# Reading a Predicted Nanobody Interface, One Round at a Time

## The target and its site

The target is a DksA C4-type domain-containing protein from an Armatimonadota bacterium, and the sequence shown may be only one domain of it. Relatives of DksA are best known as regulators of bacterial transcription.

Target sequence: MREDAPKLRARLLELAQVQKNRHLSEAELWEAADILRALGKESAAQEAEAAALRQRARELLSSPDATFTLGDEADNIDVFYCRECGREINRATAEKHYYYCPECHAKLGEQA

The site combines three kinds of surface. Helices offer greasy residues such as Leu53, Leu60 and Leu61 beside charged ones such as Glu26, Asp34 and Arg54. A long loop, from Ala66 to Val79, carries Phe68 and several acids, among them Asp72, Glu73, Asp75 and Asp78. A short strand adds Phe80 and Tyr81.

The binder is a nanobody, a single antibody domain that usually meets its target through three loops: CDR1, CDR2 and CDR3. Residues are numbered sequentially along each chain.

Starting binder: EVQLVESGGGLVQAGGSLRLSCVASGISSSSYLMAWYRQPPGNERDWVATIYGRPLFYADSVKGRFTVSRDNAKNTLYLQMNSLEPEDTATYYCWDDYYRIWGQGTLVTVSS

The predicted pose of the binder on its target:
Amino acid sequence: MREDAPKLRARLLELAQVQKNRHLSEAELWEAADILRALGKESAAQEAEAAALRQRARELLSSPDATFTLGDEADNIDVFYCRECGREINRATAEKHYYYCPECHAKLGEQA
Amino acid sequence: EVQLVESGGGLVQAGGSLRLSCVASGISSSSYLMAWYRQPPGNERDWVATIYGRPLFYADSVKGRFTVSRDNAKNTLYLQMNSLEPEDTATYYCWDDYYRIWGQGTLVTVSS
């Protein structure tokens, strides 16, 4: 048993309260993942890691000053998945909606 | 039964180059969101790069030196690392967001 487990659980509760009012930052999600793994909650840690990667992608694609490099066109992907819900979408839909499905993309706009 | 296997790591002198591969097996479709992270010895994980469909994103510390590419026919994500510095020493991991898995990692050691 970790001697600092009560402190770790208290920090998780604090992050959960923050999440009621806003999205956690990527750093906060990585912190949550590290805490969960330290407490032996491997499955929950992996979900927090996935959330952290998705949060970084959201922040990078949503920045008004974002610059990015387009990837090589050797990629022939015809099937894409919504960044939020995982729904299958085609290339045209993905490129139009920043790799969200139309429904999730619209909800992002409502929150902004 | 989905697995990611990183390879291509090794010992290299500063200024050298390496190409890492991340081969996905047991998948039925290519993931649109994959990433490279690294963990330097004794330090926390460090984001390196993200591919999100066509857009590529790089950490500031690797921009201009590292290049991500993808070969969907081989289900392989690559990381071309040039102008390597001792600070690049780390175990490099790839992440697949759809299956929510890490690979086992490949160690890169850069000596000066």
């Amino acid at each position: 048993m970790r001697e600092d487990a009560p402190k770790l659980r208290a920090r998780l509760l604090e992050l959960a309260q923050v999440q009621k009012n806003r999205h956690l930052s990527e750093a906060e999600l990585w912190e949550a993942a590290d805490i969960l793994r330290a407490l032996g909650k491997e499955s929950a840690a992996q979900e927090a890691e996935a959330a952290a990667l998705r949060q970084r992608a959201r922040e990078l694609l949503s920045s008004p000053d974002a610059t990015f490099t387009l990837g090589d066109e050797a990629d022939n992907i015809d099937v894409f998945y919504c960044r939020e819900c995982g729904r299958e979408i085609n290339r045209a839909t993905a490129e139009k909606h920043y790799y969200y499905c139309p429904e999730c993309h619209a909800k992002l706009g409502e929150q902004a | 039964e989905v697995q990611l296997v990183e390879s291509g790591g090794g010992l290299v002198q500063a200024g050298g180059s390496l190409r890492l591969s991340c081969v996905a097996s047991g998948i039925s479709s290519s993931s649109y969101l994959m990433a490279w992270y690294r963990q330097p010895p004794g330090n926390e994980r460090d984001w390196v790069a993200t591919i999100y469909g066509r857009p590529l994103f790089y950490a500031d510390s690797v921009k201009g030196r590292f290049t991500v590419s993808r070969d969907n026919a081989k289900n392989t994500l690559y990381l071309q690392m040039n102008s390597l510095e001792p600070e690049d020493t780390a175990t490099y991991y790839c992440w697949d967001d759809y299956y929510r898995i890490w690979g086992q990692g490949t160690l890169v050691t850069v000596s000066s």

Both the structures and the outcomes described here are computed, not measured. Each round applies one or two mutations to the parent, meaning the best design so far. The starting binder has no dependable modelled pose, so its contacts cannot be read.

## CDR1 and CDR3: positions 29 and 98

Round 1 pairs S29V in CDR1 with Y98H in CDR3. The double mutant is predicted to bind worse, and the starting binder remains the parent. Valine replaces a small polar side chain with a greasy one, while histidine replaces tyrosine with a smaller, more polar ring. Neither design has a reliable pose, so no contact explains the drop.

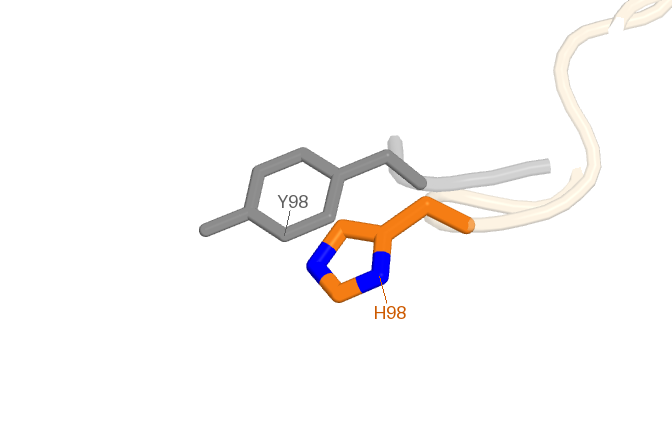
Y98H, with the old side chain in gray and the new one in orange; no target residue, which would be blue, is close enough to be drawn. Dashes in these pictures mark polar contacts in a single prediction; the text counts only contacts that most of the models share.

## CDR2: positions 53, 54 and 56

Round 2 changes CDR2 through G53T and L56V. Predicted affinity is lower, so the parent is unchanged. Threonine gives position 53 a side chain where glycine has none, and valine is shorter than leucine. With no trustworthy pose before or after, the reason stays open.

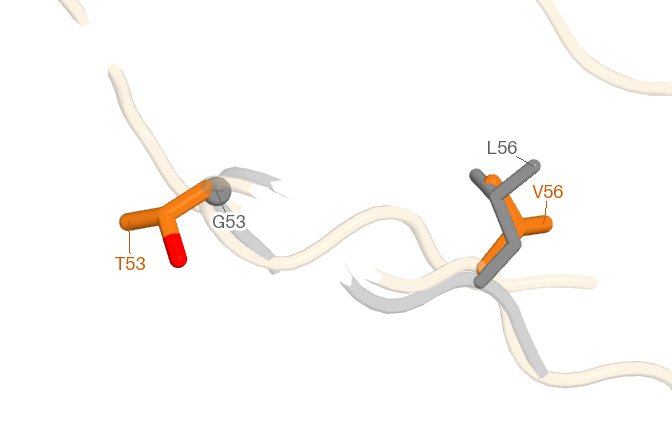
G53T and L56V, with no target residue close enough to be drawn.

Round 3 combines R54Y and L56N, again in CDR2. The pair is predicted to be deleterious and is not carried forward. R54Y gives up a positive charge for an aromatic ring, and L56N swaps a greasy side chain for a polar one. Once more the models show no settled contacts that could account for the result.

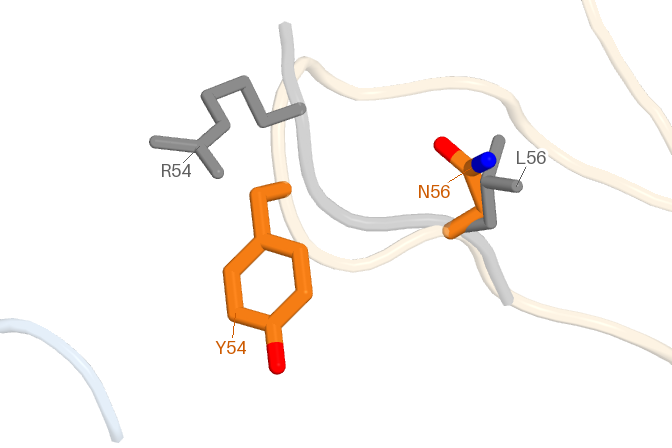
R54Y and L56N, with no target residue close enough to be drawn.

Round 4 makes a single mutation, L56Y. It is predicted to bind far better, and the mutant becomes the new parent. A dependable pose now appears. The backbone of Tyr56 pairs with the backbone of the target's Thr69, its side chain packs against Gly71, and it also hydrogen-bonds to the backbone of Asp72. Leucine has no polar group in its side chain to make that last bond, which may be part of the gain.

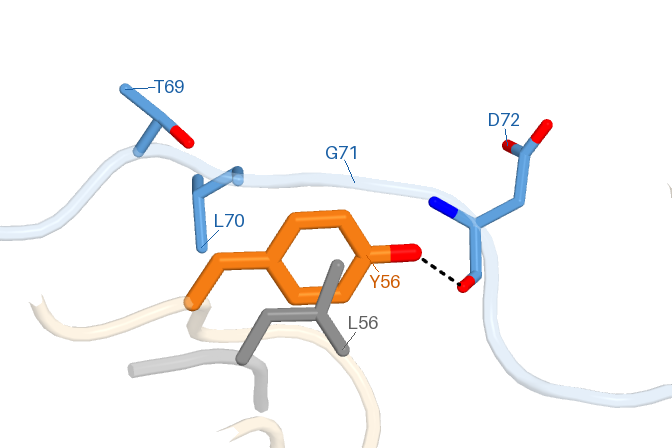
L56Y beside the target's Thr69, Leu70, Gly71 and Asp72.

## CDR1 and the far end of CDR2: positions 28 and 58

Round 5 brings S28N in CDR1 together with Y58G in CDR2. The pair is predicted to destabilize the complex strongly, and the parent stays. In the parent, the backbone of Ser28 hydrogen-bonds to the target's Asn76. Tyr58 pairs backbone to backbone with Thr67, packs against Phe68 and Thr69, and hydrogen-bonds to Thr69. In the mutant the binder adopts a different pose: Asn28 has no lasting contact, and the backbone of Gly58 bonds to the target's Arg54 instead. Glycine has no side chain to replace tyrosine's packing, a likely cost, though the two mutations cannot be separated.

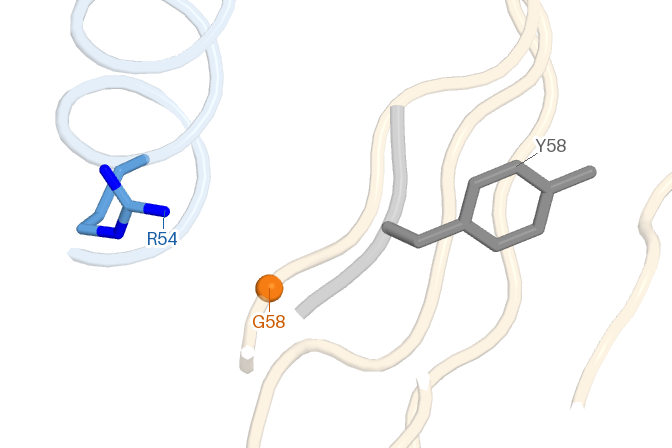
Y58G near the target's Arg54.

## The middle of CDR2: positions 52, 53, 56 and 57

Round 6 places two histidines side by side, Y56H and F57H. Predicted affinity is much lower, so both are dropped. The parent's Tyr56 holds Thr69, Gly71 and Asp72 as before, while Phe57 is buried against the target's Leu60, Leu61, Ala66 and Phe68. Neither histidine has a dependable pose. Histidine is more polar than phenylalanine and probably suits that greasy pocket less well, but the pair does not show which change matters more.

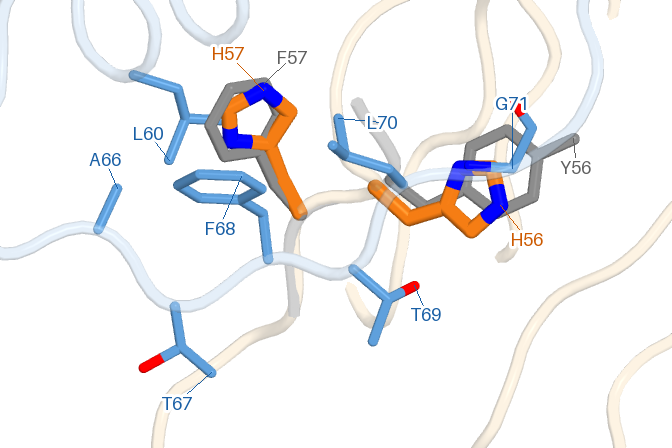
Y56H and F57H near the target's Leu60, Ala66, Thr67, Phe68, Thr69, Leu70 and Gly71.

Round 7 tests G53V alone. It is predicted to bind far worse than the parent, which is kept. Gly53 only grazes the target's Asp72 and Glu73, and the mutant gives no dependable pose. Such slight contacts do not explain so large a loss.

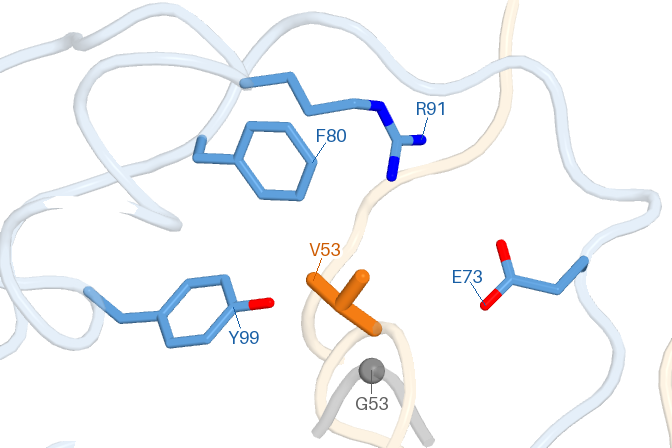
G53V near the target's Glu73, Phe80, Arg91 and Tyr99.

Round 8 changes two tyrosines of CDR2, Y52T and Y56N. The double mutant is predicted to be strongly deleterious, and the parent stands. Tyr52 packs against the target's Ala57 and Leu61, and its side chain hydrogen-bonds to the backbone of Tyr81. Tyr56 makes its usual contacts with Thr69, Gly71 and Asp72. No reliable pose remains after the change. Both replacements are smaller and lack an aromatic ring, so lost packing is a plausible cause, with the blame shared.

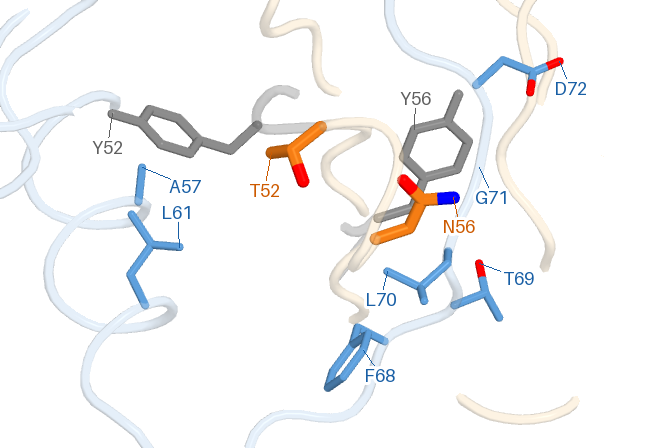
Y52T and Y56N near the target's Ala57, Leu61, Phe68, Thr69, Leu70, Gly71 and Asp72.

## CDR1: positions 30, 31 and 33

Round 9 joins S30D and L33F. Together they are predicted to bind worse, and neither is kept. Ser30 pairs backbone to backbone with the target's Asn76, whereas Asp30 merely skims Ile77. Leu33 packs against the target's Arg54, and Phe33 spreads further, over Leu53, Arg54 and Ala57. Elsewhere, the binder's Arg54 gains packing on Glu73, but the backbone of Ser28 loses its bond to Asn76. Arg70, in the framework, loses its packing on Asp72 and its side-chain bond to that residue's backbone. The wider packing of Phe33 apparently does not repay these lost hydrogen bonds.

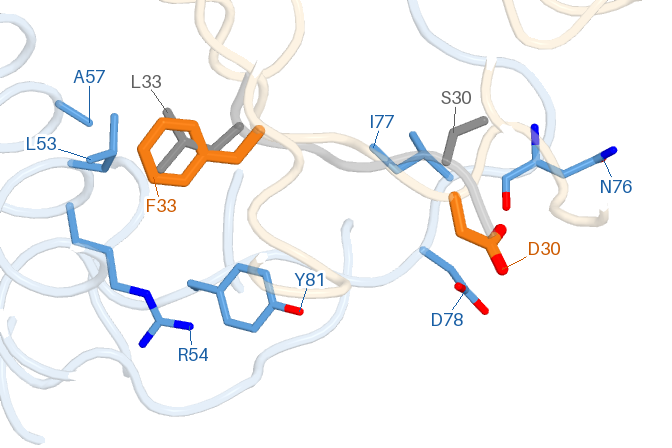
S30D and L33F near the target's Leu53, Arg54, Ala57, Asn76, Ile77, Asp78 and Tyr81.

Round 10 is S31L by itself. The mutation is predicted to destabilize the complex by a large margin, so the parent is unchanged. Ser31 makes only marginal contact with the target's Ala74, and Leu31 has no dependable pose. The contacts themselves do not explain the loss; leucine's greater bulk may be hard to fit here.

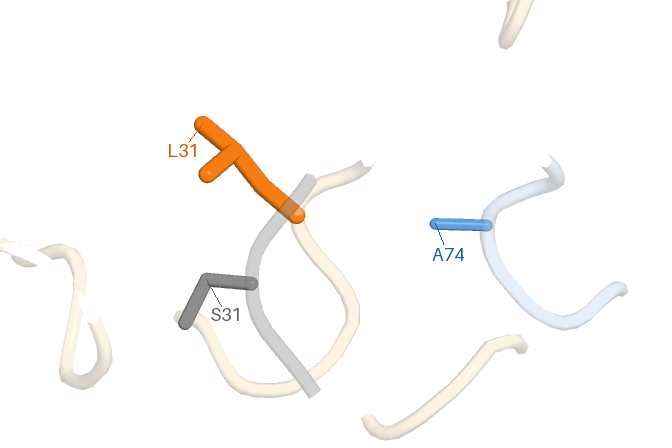
S31L near the target's Ala74.

## CDR1 with CDR2 and CDR3: positions 29, 30, 52, 56 and 98

Round 11 combines S29E in CDR1 with Y56F in CDR2. Predicted affinity falls, and the parent is retained. The side chain of Ser29 hydrogen-bonds to the backbone of the target's Asn76 and Asp78 and packs on Asp78. Glu29 still packs there, but now sets one negative charge near another. Phe56 keeps the backbone pairing with Thr69 and the packing on Gly71 but loses the bond to Asp72. The binder's Arg54 gains packing on Glu73, while Arg70 loses its packing on Asp72. Charge repulsion and the missing tyrosine hydroxyl both plausibly contribute.

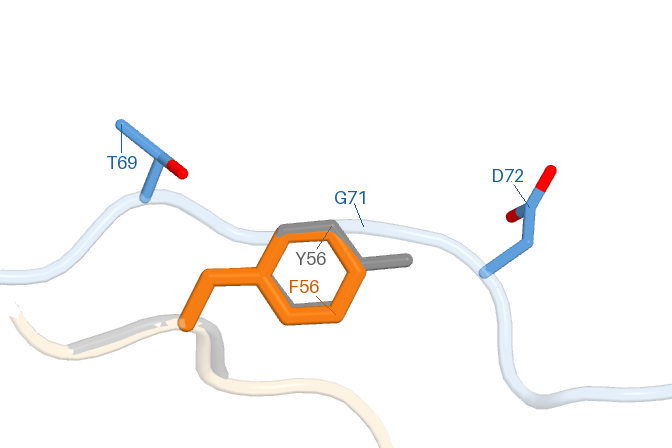
Y56F near the target's Thr69, Gly71 and Asp72.

Round 12 puts charges in place of two tyrosines, Y52E in CDR2 and Y98R in CDR3. The result is predicted to bind far worse, and the parent holds. Tyr52 rests on the target's Ala57 and Leu61 and bonds to the backbone of Tyr81, while Tyr98 packs on Val79. Neither new residue has a dependable pose. Charged side chains are probably a poor match for these largely greasy contacts, though the shares of the two mutations are unknown.

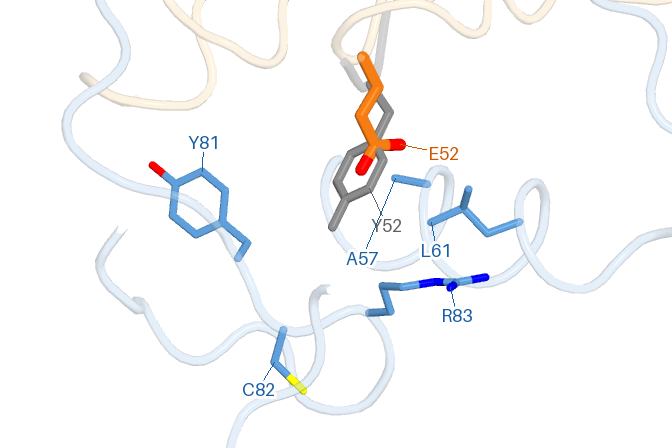
Y52E near the target's Ala57, Leu61, Tyr81, Cys82 and Arg83.

Round 13 returns to CDR1 with S30L alone. It is predicted to be highly deleterious and is set aside. Ser30's backbone pairing with the target's Asn76 disappears, and Leu30 finds no lasting contact. The losses spread: the backbone of Ser28 also lets go of Asn76, and Arg70 loses its bond to the backbone of Asp72 and its packing on Ala74. Leucine seems to disturb how this stretch of CDR1 sits against the loop.

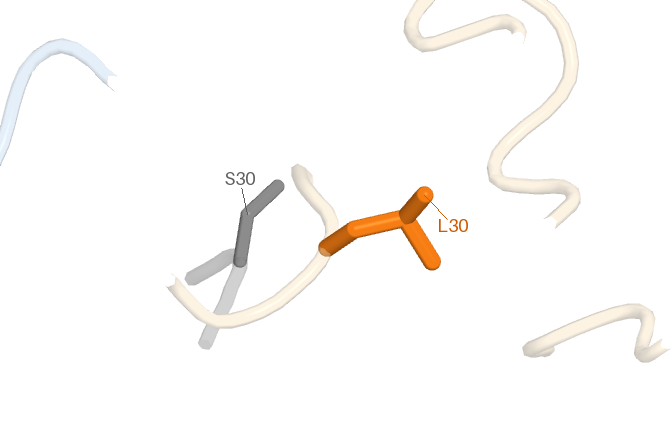
S30L, with no target residue close enough to be drawn.

## CDR1 and CDR2 side by side: positions 32, 52 and 55

Round 14 couples Y32M in CDR1 with P55L in CDR2. The pair is predicted to bind better, and both mutations enter the new parent. Tyr32 packs against the target's Glu73, Ile77 and Phe80; Met32 shifts to Phe80, Tyr81 and Tyr99. Position 55 packs on Phe68 both before and after. The binder's Arg54 also gains packing on Glu73. Methionine's flexible, greasy side chain may suit the aromatic cluster, but the gain belongs to the pair.

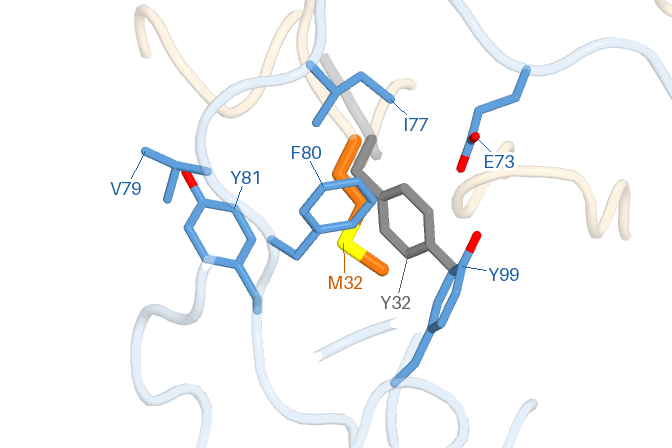
Y32M near the target's Glu73, Ile77, Val79, Phe80, Tyr81 and Tyr99.

Round 15 applies M32P and Y52E to this parent. The complex is predicted to be far less stable, so Met32 and Tyr52 stay. Pro32 packs only on the target's Ile77. Tyr52, which packs on Leu61 and Arg83 and bonds to the backbone of Tyr81, gives way to Glu52, which forms a salt bridge with Arg83. Ser29 loses a hydrogen bond to Asp78, and Asp97 loses one to Tyr81. The new salt bridge apparently does not compensate for the lost packing and hydrogen bonds.

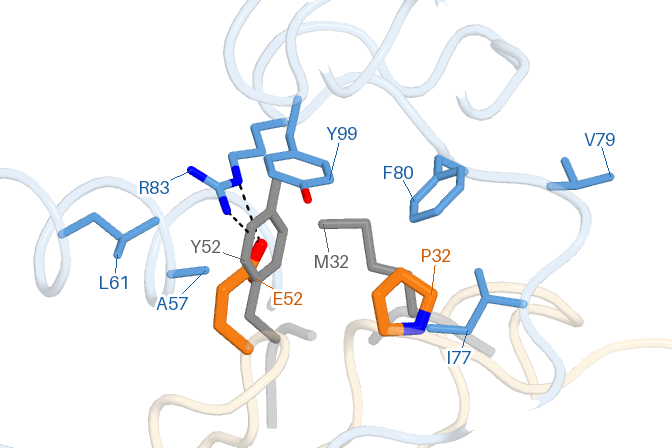
M32P and Y52E near the target's Ala57, Leu61, Ile77, Val79, Phe80, Arg83 and Tyr99.

## The turn of CDR2: positions 53 and 54

Round 16 pairs G53V with R54K. Predicted affinity is higher, and the double mutant becomes the parent. Val53 packs on the target's Glu73 and Tyr99, where Gly53 offers only slight contact. Lys54 keeps the backbone pairing with Gly71 but gives up arginine's packing on Glu73. The bonds from Ser29 to Asp78 and from Asp97 to Tyr81 are also lost. Val53's new greasy contact with Tyr99 may help. Yet G53V alone is strongly unfavorable in round 7, where the parent still has Tyr32 and Pro55. Whether R54K or the changed surroundings make the difference is unresolved.

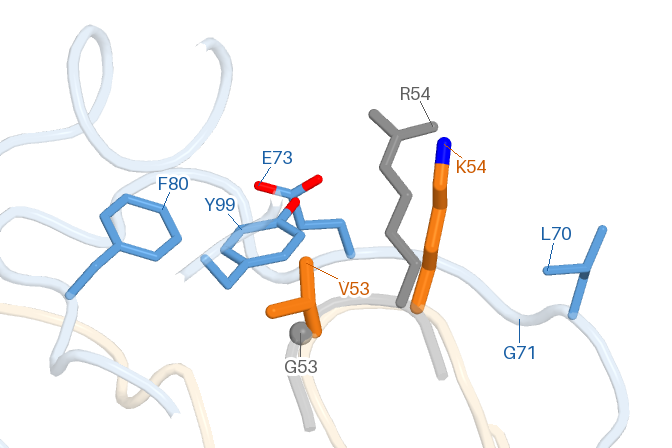
G53V and R54K near the target's Leu70, Gly71, Glu73, Phe80 and Tyr99.

## CDR2 and CDR3: positions 57 and 100

Round 17 introduces two glycines, F57G in CDR2 and R100G in CDR3. The pair is predicted to bind far worse, and the parent is kept. Phe57 packs against the target's Leu60, Leu61, Ala66, Thr67 and Phe68. Arg100 packs on Ala50 but lies near the like charge of the target's Arg54. Neither glycine has a dependable pose. Glycine cannot fill the space of phenylalanine, which probably costs a good deal, though R100G may contribute.

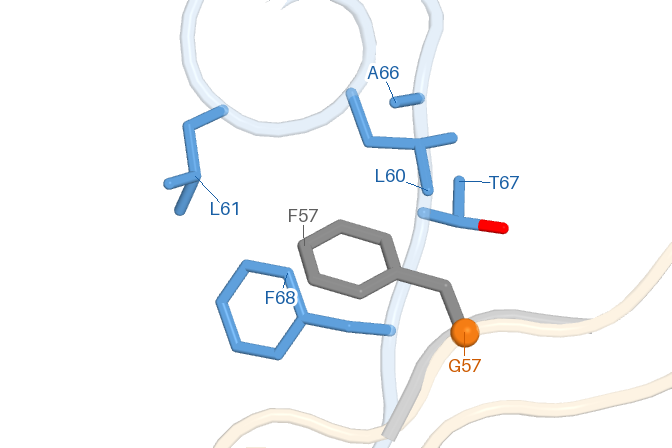
F57G near the target's Leu60, Leu61, Ala66, Thr67 and Phe68.

## The best design

The best design is the parent set in round 16. It carries Y32M, G53V, R54K, P55L and L56Y, and is predicted to bind far better than the starting binder.

Best binder sequence: EVQLVESGGGLVQAGGSLRLSCVASGISSSSMLMAWYRQPPGNERDWVATIYVKLYFYADSVKGRFTVSRDNAKNTLYLQMNSLEPEDTATYYCWDDYYRIWGQGTLVTVSS

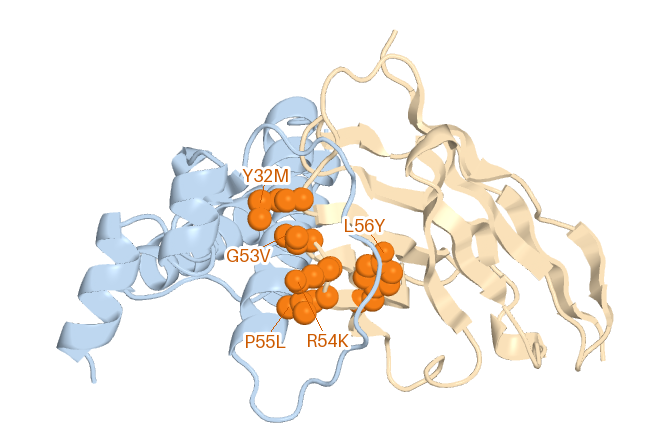
The whole complex, with the target in pale blue, the binder in pale orange, and the side chains that differ from the starting binder as orange spheres.

## What this target wants from a binder

The predictions favor a CDR2 that lies along the target's loop from Ala66 to Glu73. Position 56 favors tyrosine: it beats leucine on its own, while histidine, asparagine and phenylalanine all appear in weaker pairs. Position 57 calls for a large greasy ring against Leu60, Leu61 and Phe68, since histidine and glycine both accompany heavy losses. Tyrosines at 52 and 58 also look worth keeping, although every test of them comes with a second mutation. Leucine at 55 and valine at 53 belong to improved pairs, but valine depends on its context.

In CDR1, small polar residues suit positions 29 to 31, near Asn76 and the acids. Leucine is clearly disfavored at 30 and 31, and a negative charge at 29 or 30 appears only in weaker pairs. Methionine at 32 looks useful against the aromatic residues, with its share of the credit unproven.

The rest of the modelled interface is mostly untested. Arg45 forms a salt bridge with the target's Asp34, and Asp97 forms one with Arg54. Tyr37 bonds to Glu26, and Trp95 packs on Ala50 and Leu53. These contacts suggest matching charge with opposite charge and keeping aromatic residues over the greasy helix surface. Above all, the predictions advise against trading CDR2's aromatic residues for small or charged ones, and against placing bulk in CDR1 where serine sits close to the loop.